Client: An asparagine sits in a loop at the edge of this site, next to strands rich in small residues. My target is a DUF306 domain-containing protein from Bacteroidota, possibly just one domain of it: MLNIGCRPSDKINKAVGITKATLENTRWALTELRAETITVENKPYLMFAKKSMVVNGFGGCNQLAGSYEVSGQKLKLNNIAVTRMFCQENMAVENSFLESLQVINSYRILGHELHLLQNDVLIARFQLAN

My starting nanobody, numbered sequentially rather than by an antibody scheme, is: DVQLVESGGGVVQPGGSLRLSCVASGYTSSIYFTGWYRQAPGKEREKVAHIFYNGGTDYADSAKGRFTISRDESKNTVYLQMNSLRPEDTAAYYCRAVRMFSDDSYWGQGTLVTVSS

Computed backbone of the complex, before any changes:
Amino acid sequence: MLNIGCRPSDKINKAVGITKATLENTRWALTELRAETITVENKPYLMFAKKSMVVNGFGGCNQLAGSYEVSGQKLKLNNIAVTRMFCQENMAVENSFLESLQVINSYRILGHELHLLQNDVLIARFQLAN
Amino acid sequence: DVQLVESGGGVVQPGGSLRLSCVASGYTSSIYFTGWYRQAPGKEREKVAHIFYNGGTDYADSAKGRFTISRDESKNTVYLQMNSLRPEDTAAYYCRAVRMFSDDSYWGQGTLVTVSS
Repeated sequence: MLNIGCRPSDKINKAVGITKATLENTRWALTELRAETITVENKPYLMFAKKSMVVNGFGGCNQLAGSYEVSGQKLKLNNIAVTRMFCQENMAVENSFLESLQVINSYRILGHELHLLQNDVLIARFQLAN
Repeated sequence: DVQLVESGGGVVQPGGSLRLSCVASGYTSSIYFTGWYRQAPGKEREKVAHIFYNGGTDYADSAKGRFTISRDESKNTVYLQMNSLRPEDTAAYYCRAVRMFSDDSYWGQGTLVTVSS
């Protein structure tokens, strides 16, 4: 009963010395939002600062900041502040991203991906960046 | 740089009130929140209250119903009104400011509050 199947991706990348990702102090680049792949050049991202409990990021056009609360896999973002620039090509992505951040209530990390969820429904998918 | 200077601490009897002030100076644009923290002897520093850029507030459970955080933007000052004080509120009280879009955080030097007979 030997199957030639997929190996865990971490074994394929063993030579790279990949460290387990944590929510905090990691740059998370948005790759998927509400089932749509992110194709804009300046991708939205989030970074959760552990000391201040502030999340900083980029919505596609504007910088953003918010406070966050985390307990286990529960996660809530509050008091989101956004700069007020206008960008012709990225505002639709940014508006959808900001709207989505208001409703997420949990997260999970699978390898080097961060998933933000609303009531166990995947809302946003991020890839570890640098 | 932001400098924060607290004032208004002192000695009061149980049930009394104090108003703490935190005056900010320097480069105060883009402050995300200003808050009050306290540290009692032998204990870790803990959050008391935050006031955010948009006027929103939050409070530690120990402060709810007794303490009120507020801001006067014209004076670059954040206040903590403390009512119904108890001996367990005795601590050094510190002002903290956290800037948007960075990890920069600033602390004042503290003001002492003593609640005793």

Consultant: That asparagine is the target's Asn79. All structures and binding effects here are computed, not measured. Each mutant is compared with the baseline, the best design so far.

Client: What does F52M do? The binder's Phe52, in CDR2, rests against the target's Ser67 and Asn79.

Consultant: The mutant is predicted to bind worse. Its pose is uncertain, but flexible methionine may cover these polar residues less well than the ring, without adding a strong hydrogen bond.

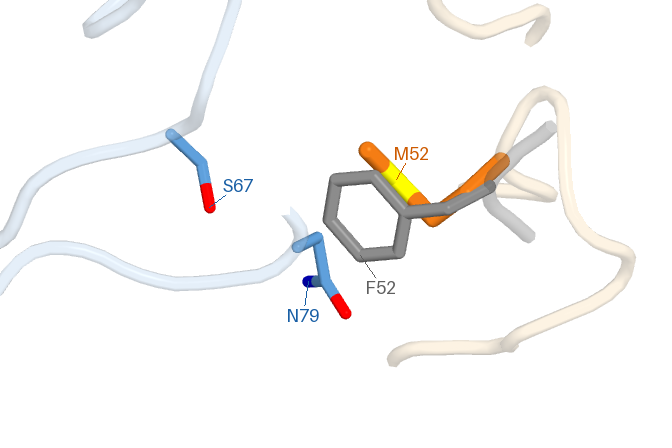
F52M beside Ser67 and Asn79, with the old side chain gray, the new one orange and target residues blue. Dashes in these pictures mark polar contacts in a single prediction; some don't hold up in repeat predictions, and the text doesn't count them.

Client: And F33N? Phe33, in CDR1, contacts the target's Val54.

Consultant: Predicted affinity falls sharply, and no reliable pose emerges. A small polar amide is probably a poor partner for hydrophobic valine.

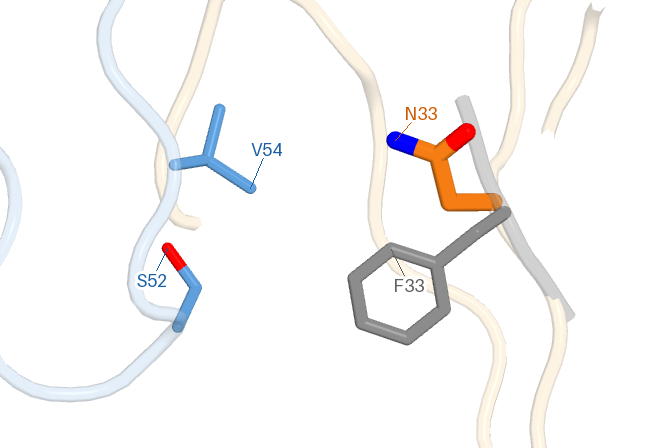
F33N, laid onto the earlier design's pose, near the target's Ser52 and Val54.

Client: What about R96L in CDR3, where Arg96 only grazes the target's Lys51 and Ser52?

Consultant: The modelled interaction is essentially unchanged, so Arg96 stays. Leucine makes no lasting target contact, although the binder's Phe101 now reaches the target's Ala81. The arginine seems to contribute little.

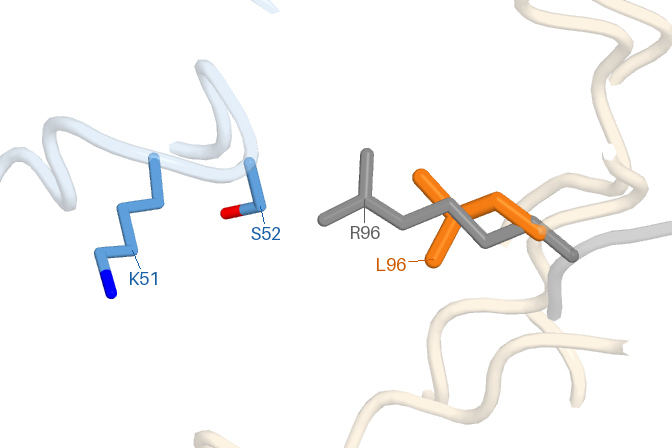
R96L near the target's Lys51 and Ser52.

Client: Phe101, also in CDR3, lies against the target's Gln63, Leu64, Ala65 and Thr83, and its backbone hydrogen-bonds to Asn56. How does F101L fare?

Consultant: It is predicted to bind much worse. Its placement is unclear, but leucine may be unable to cover this patch as a flat ring does.

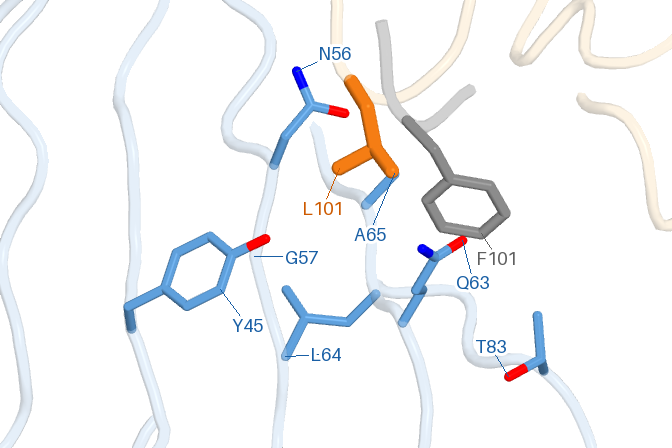
F101L with the target's Asn56, Gln63, Leu64, Ala65 and Thr83.

Client: And Y32N? Tyr32, in CDR1, covers the target's Val54, Ala65, Gly66 and Ser67, and hydrogen-bonds to the backbone of Ser67, Asn78 and Asn79.

Consultant: The modelled interaction gets far weaker, with no dependable pose. Small residues leave room for a broad ring to lie close to the strand, and asparagine probably cannot fill that space.

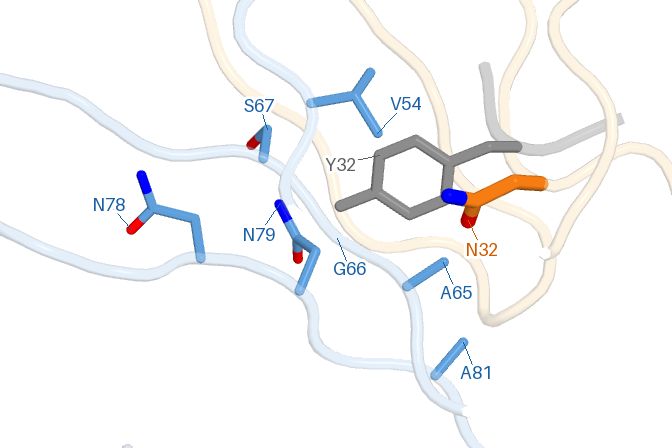
Y32N with the target's Val54, Ala65, Gly66, Ser67, Asn78 and Asn79.

Client: What happens with Y53H? Tyr53, in CDR2, touches the target's Ala81 and hydrogen-bonds to the backbone of Ile80.

Consultant: Predicted affinity falls steeply. The geometry is unresolved, though histidine may be too short to reach that backbone while covering the alanine.

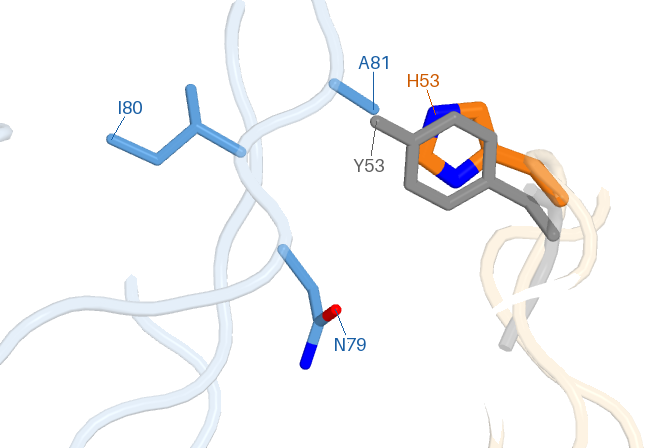
Y53H beside the target's Asn79, Ile80 and Ala81.

Client: How about F101Y, adding a hydroxyl to the ring that sits on the target's Gln63, Leu64, Ala65 and Thr83?

Consultant: This mutant is predicted to bind far worse and cannot be placed with confidence. The hydroxyl might crowd the patch or be costly to bury.

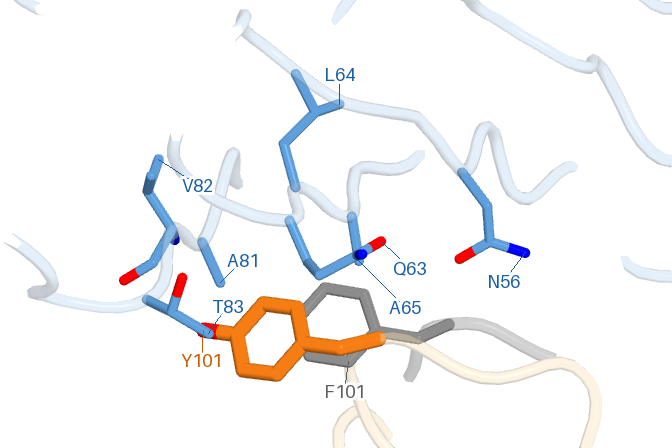
F101Y with the target's Asn56, Gln63, Leu64, Ala65 and Thr83.

Client: Its CDR3 neighbour Ser102 hydrogen-bonds through its backbone to the target's Asn56. What does S102D do?

Consultant: The modelled interaction becomes much weaker, leaving no trustworthy pose. Aspartate has the same backbone atoms, so the lone contact doesn't explain this; its charge or an altered loop shape might.

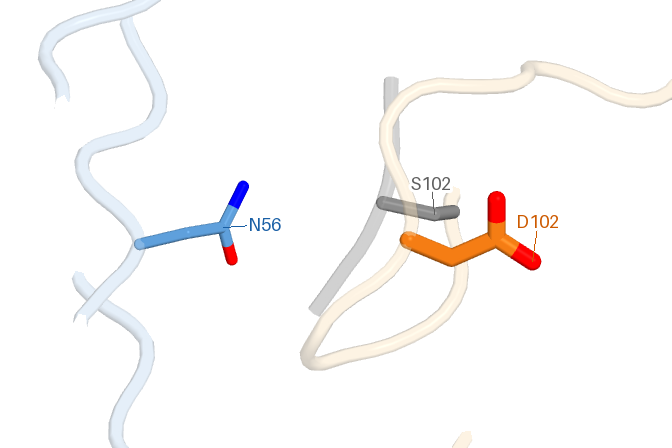
S102D beside the target's Asn56.

Client: And F52D, replacing the ring against the target's Ser67 and Asn79 with an acid?

Consultant: Predicted affinity drops a long way. The binding arrangement is uncertain, but aspartate may be too short here, and its negative charge may be unwelcome.

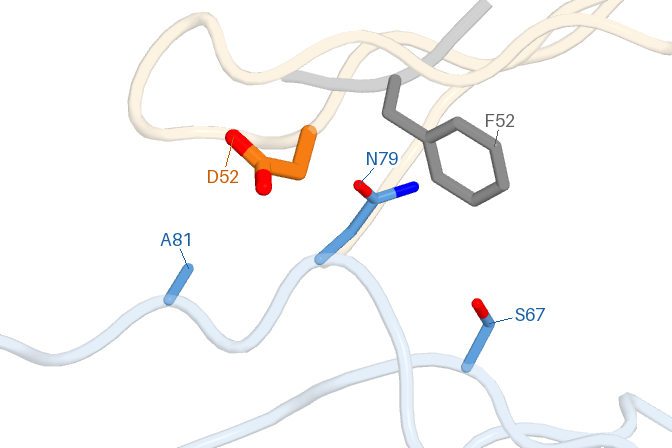
F52D near the target's Ser67 and Asn79.

Client: The binder's Asn54, in CDR2, just brushes the target's Asn79. What about N54D?

Consultant: It is predicted to bind much worse, without a settled pose. So light a contact hardly explains that. Possibly the new charge, or the loss of a hydrogen-bond donor, suits this loop poorly.

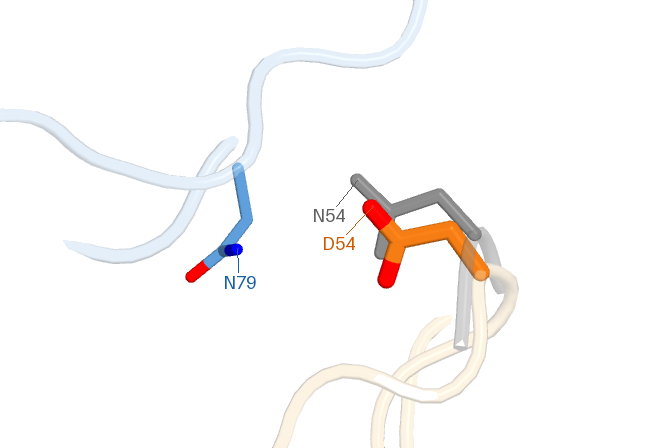
N54D beside the target's Asn79.

Client: What of Y32H, changing the ring that spans the target's Val54, Ala65, Gly66 and Ser67?

Consultant: There is a large fall in predicted affinity, and the pose is in doubt. Histidine is aromatic, but probably too small and polar for this surface.

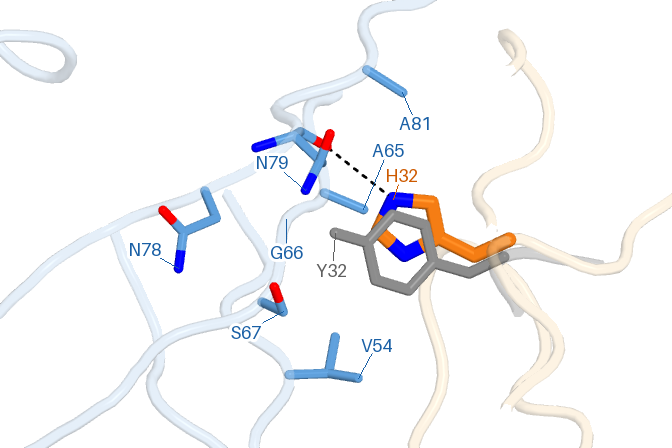
Y32H with the target's Val54, Ala65, Gly66, Ser67, Asn78 and Asn79.

Client: And G56S? Gly56, in CDR2, has no consistent contact with the target.

Consultant: This one is predicted to bind better and becomes the baseline. Ser56 hydrogen-bonds to the target's Asn79. The gain probably comes from giving that amide a small polar partner where there was no side chain.

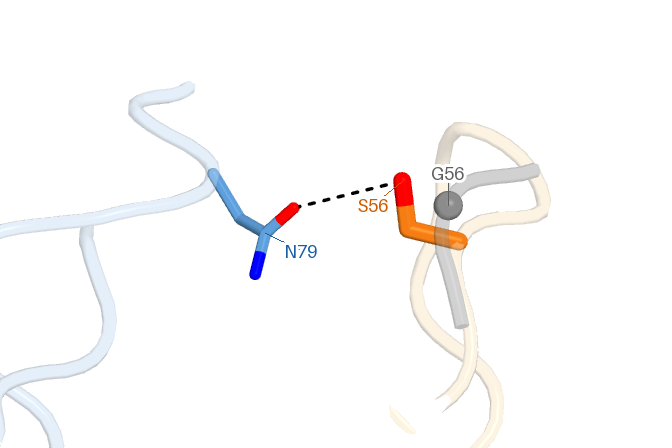
G56S beside the target's Asn79.

Client: With Ser56 in place, how does F101Y fare? Phe101 still meets the target's Gln63, Leu64, Ala65 and Thr83, with its backbone bonded to Asn56.

Consultant: The modelled interaction again gets far weaker. Tyrosine keeps all those contacts, so they don't explain the loss. Its hydroxyl shows no hydrogen bond to the target, which would fit a cost for burying it.

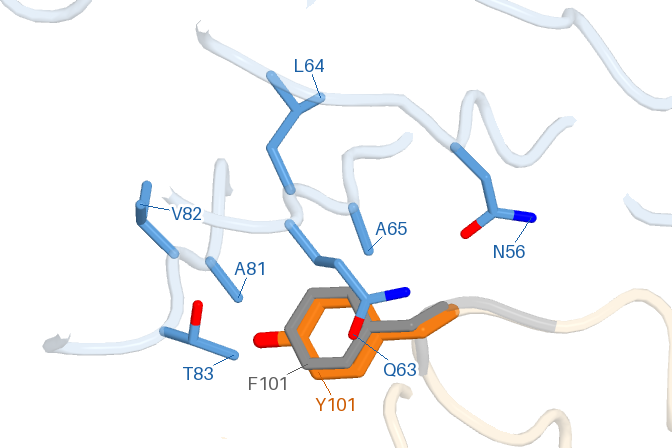
F101Y with the target's Asn56, Gln63, Leu64, Ala65 and Thr83.

Client: What about Y53R? Tyr53 now leans on the target's Asn79 and Ala81 while bonding to the Ile80 backbone.

Consultant: Predicted affinity falls heavily, and no clear pose appears. Arginine has length and hydrogen-bond donors, but this spot may need tyrosine's rigid ring and the hydroxyl it holds in place.

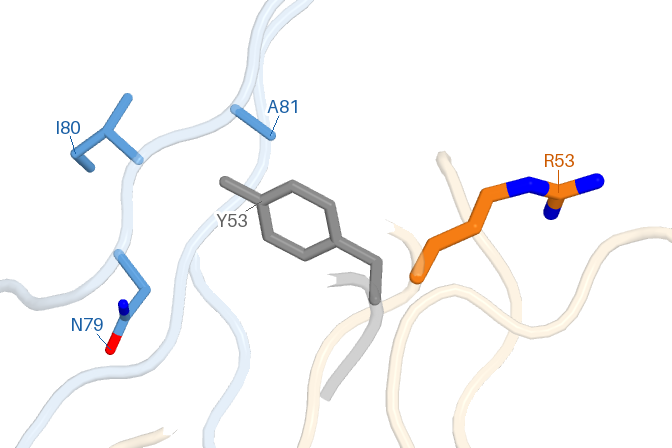
Y53R beside the target's Asn79, Ile80 and Ala81.

Client: And Y32F? In this baseline, Tyr32 covers the target's Val54, Ala65, Gly66 and Ser67, and bonds to the backbone of Ser67 and Asn79.

Consultant: Predicted affinity holds about level, and Tyr32 stays. Phenylalanine loses the hydrogen bonds but covers the same residues and touches Asn79. Taken with asparagine and histidine, this suggests that the six-membered ring matters more than the hydroxyl.

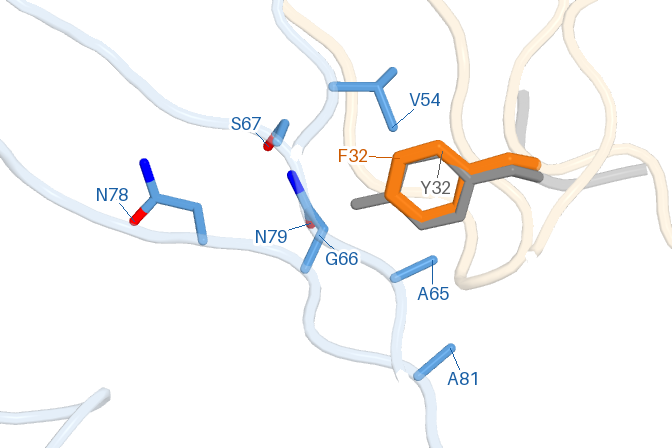
Y32F with the target's Val54, Ala65, Gly66, Ser67, Asn78 and Asn79.

Client: What does F52M do alongside Ser56, with Phe52 still on the target's Ser67 and Asn79?

Consultant: Here it is predicted to bind far worse. Methionine loses Ser67 and only skims Asn79, so it seems to give up the ring's contacts for nothing in return.

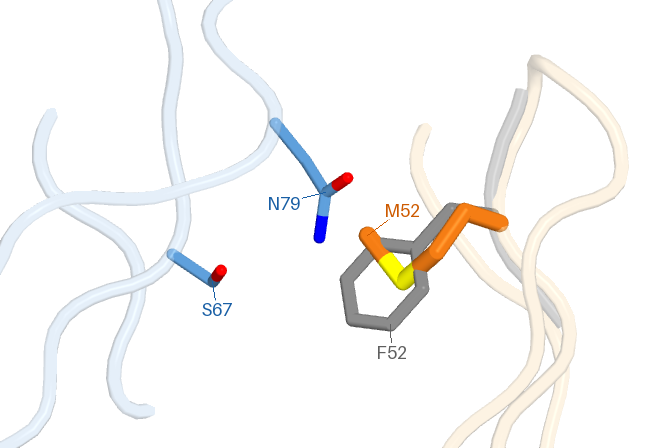
F52M near the target's Ser67 and Asn79.

Client: And F52R, putting arginine in place of that ring against the target's Ser67 and Asn79?

Consultant: The modelled interaction gets stronger, and this becomes the baseline. Arg52 hydrogen-bonds to Ser67 while lying against Asn79. Elsewhere, the binder's Tyr32 trades packing on Ser67 for a hydrogen bond to it, Tyr53 gains a bond to the Asn79 backbone, and Met100 reaches the target's Ala65. Arginine's flat, hydrogen-donating tip probably offers both coverage and polar pairing, a combination methionine and aspartate lack.

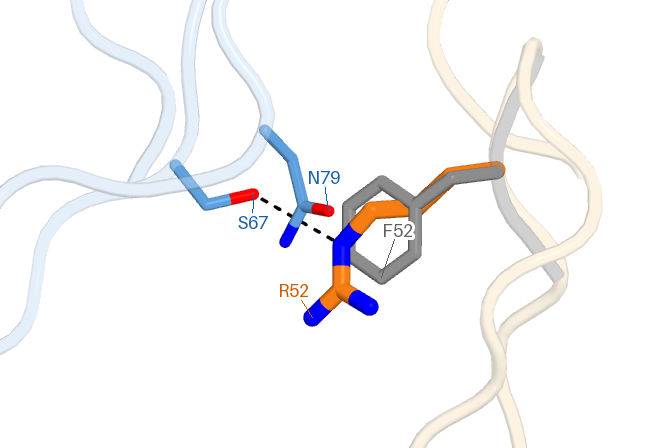
F52R beside the target's Ser67 and Asn79.

Client: Which design is best overall?

Consultant: The one carrying F52R/G56S, which is predicted to bind far better than the start, with moderate confidence in its modelled interface. Its sequence is: DVQLVESGGGVVQPGGSLRLSCVASGYTSSIYFTGWYRQAPGKEREKVAHIRYNGSTDYADSAKGRFTISRDESKNTVYLQMNSLRPEDTAAYYCRAVRMFSDDSYWGQGTLVTVSS

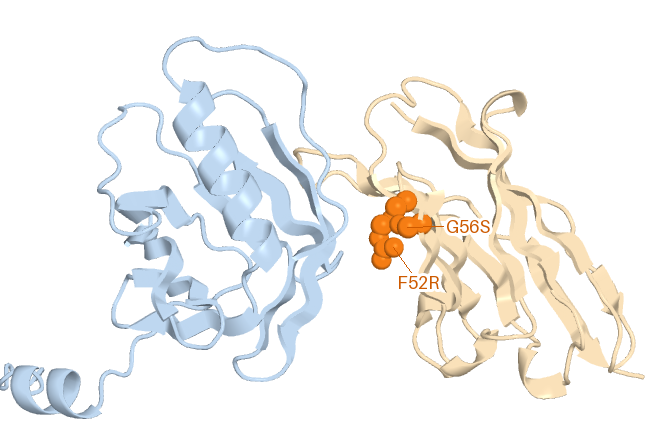
The final complex, with the target pale blue, the binder pale orange and the F52R/G56S side chains as orange spheres.

Client: So what does this target want from a binder?

Consultant: The predictions favor aromatic rings over its strands and hydrogen-bond partners around its Asn79. On the binder, that means tyrosine or phenylalanine at 32, over the target's Val54, Ala65 and Gly66; phenylalanine at 33, against Val54; and phenylalanine at 101, on Gln63, Leu64, Ala65 and Thr83. The backbone of Phe101 and Ser102 pairs with the target's Asn56.

In CDR2, they favor Tyr53 along the target's loop from Asn79 to Ala81, Arg52 reaching Ser67, and Asn54 and Ser56 both bonding to Asn79. They argue against smaller side chains at 32, 33, 53 and 101, a hydroxyl at 101, arginine at 53, methionine at 52, and aspartate at 52, 54 or 102.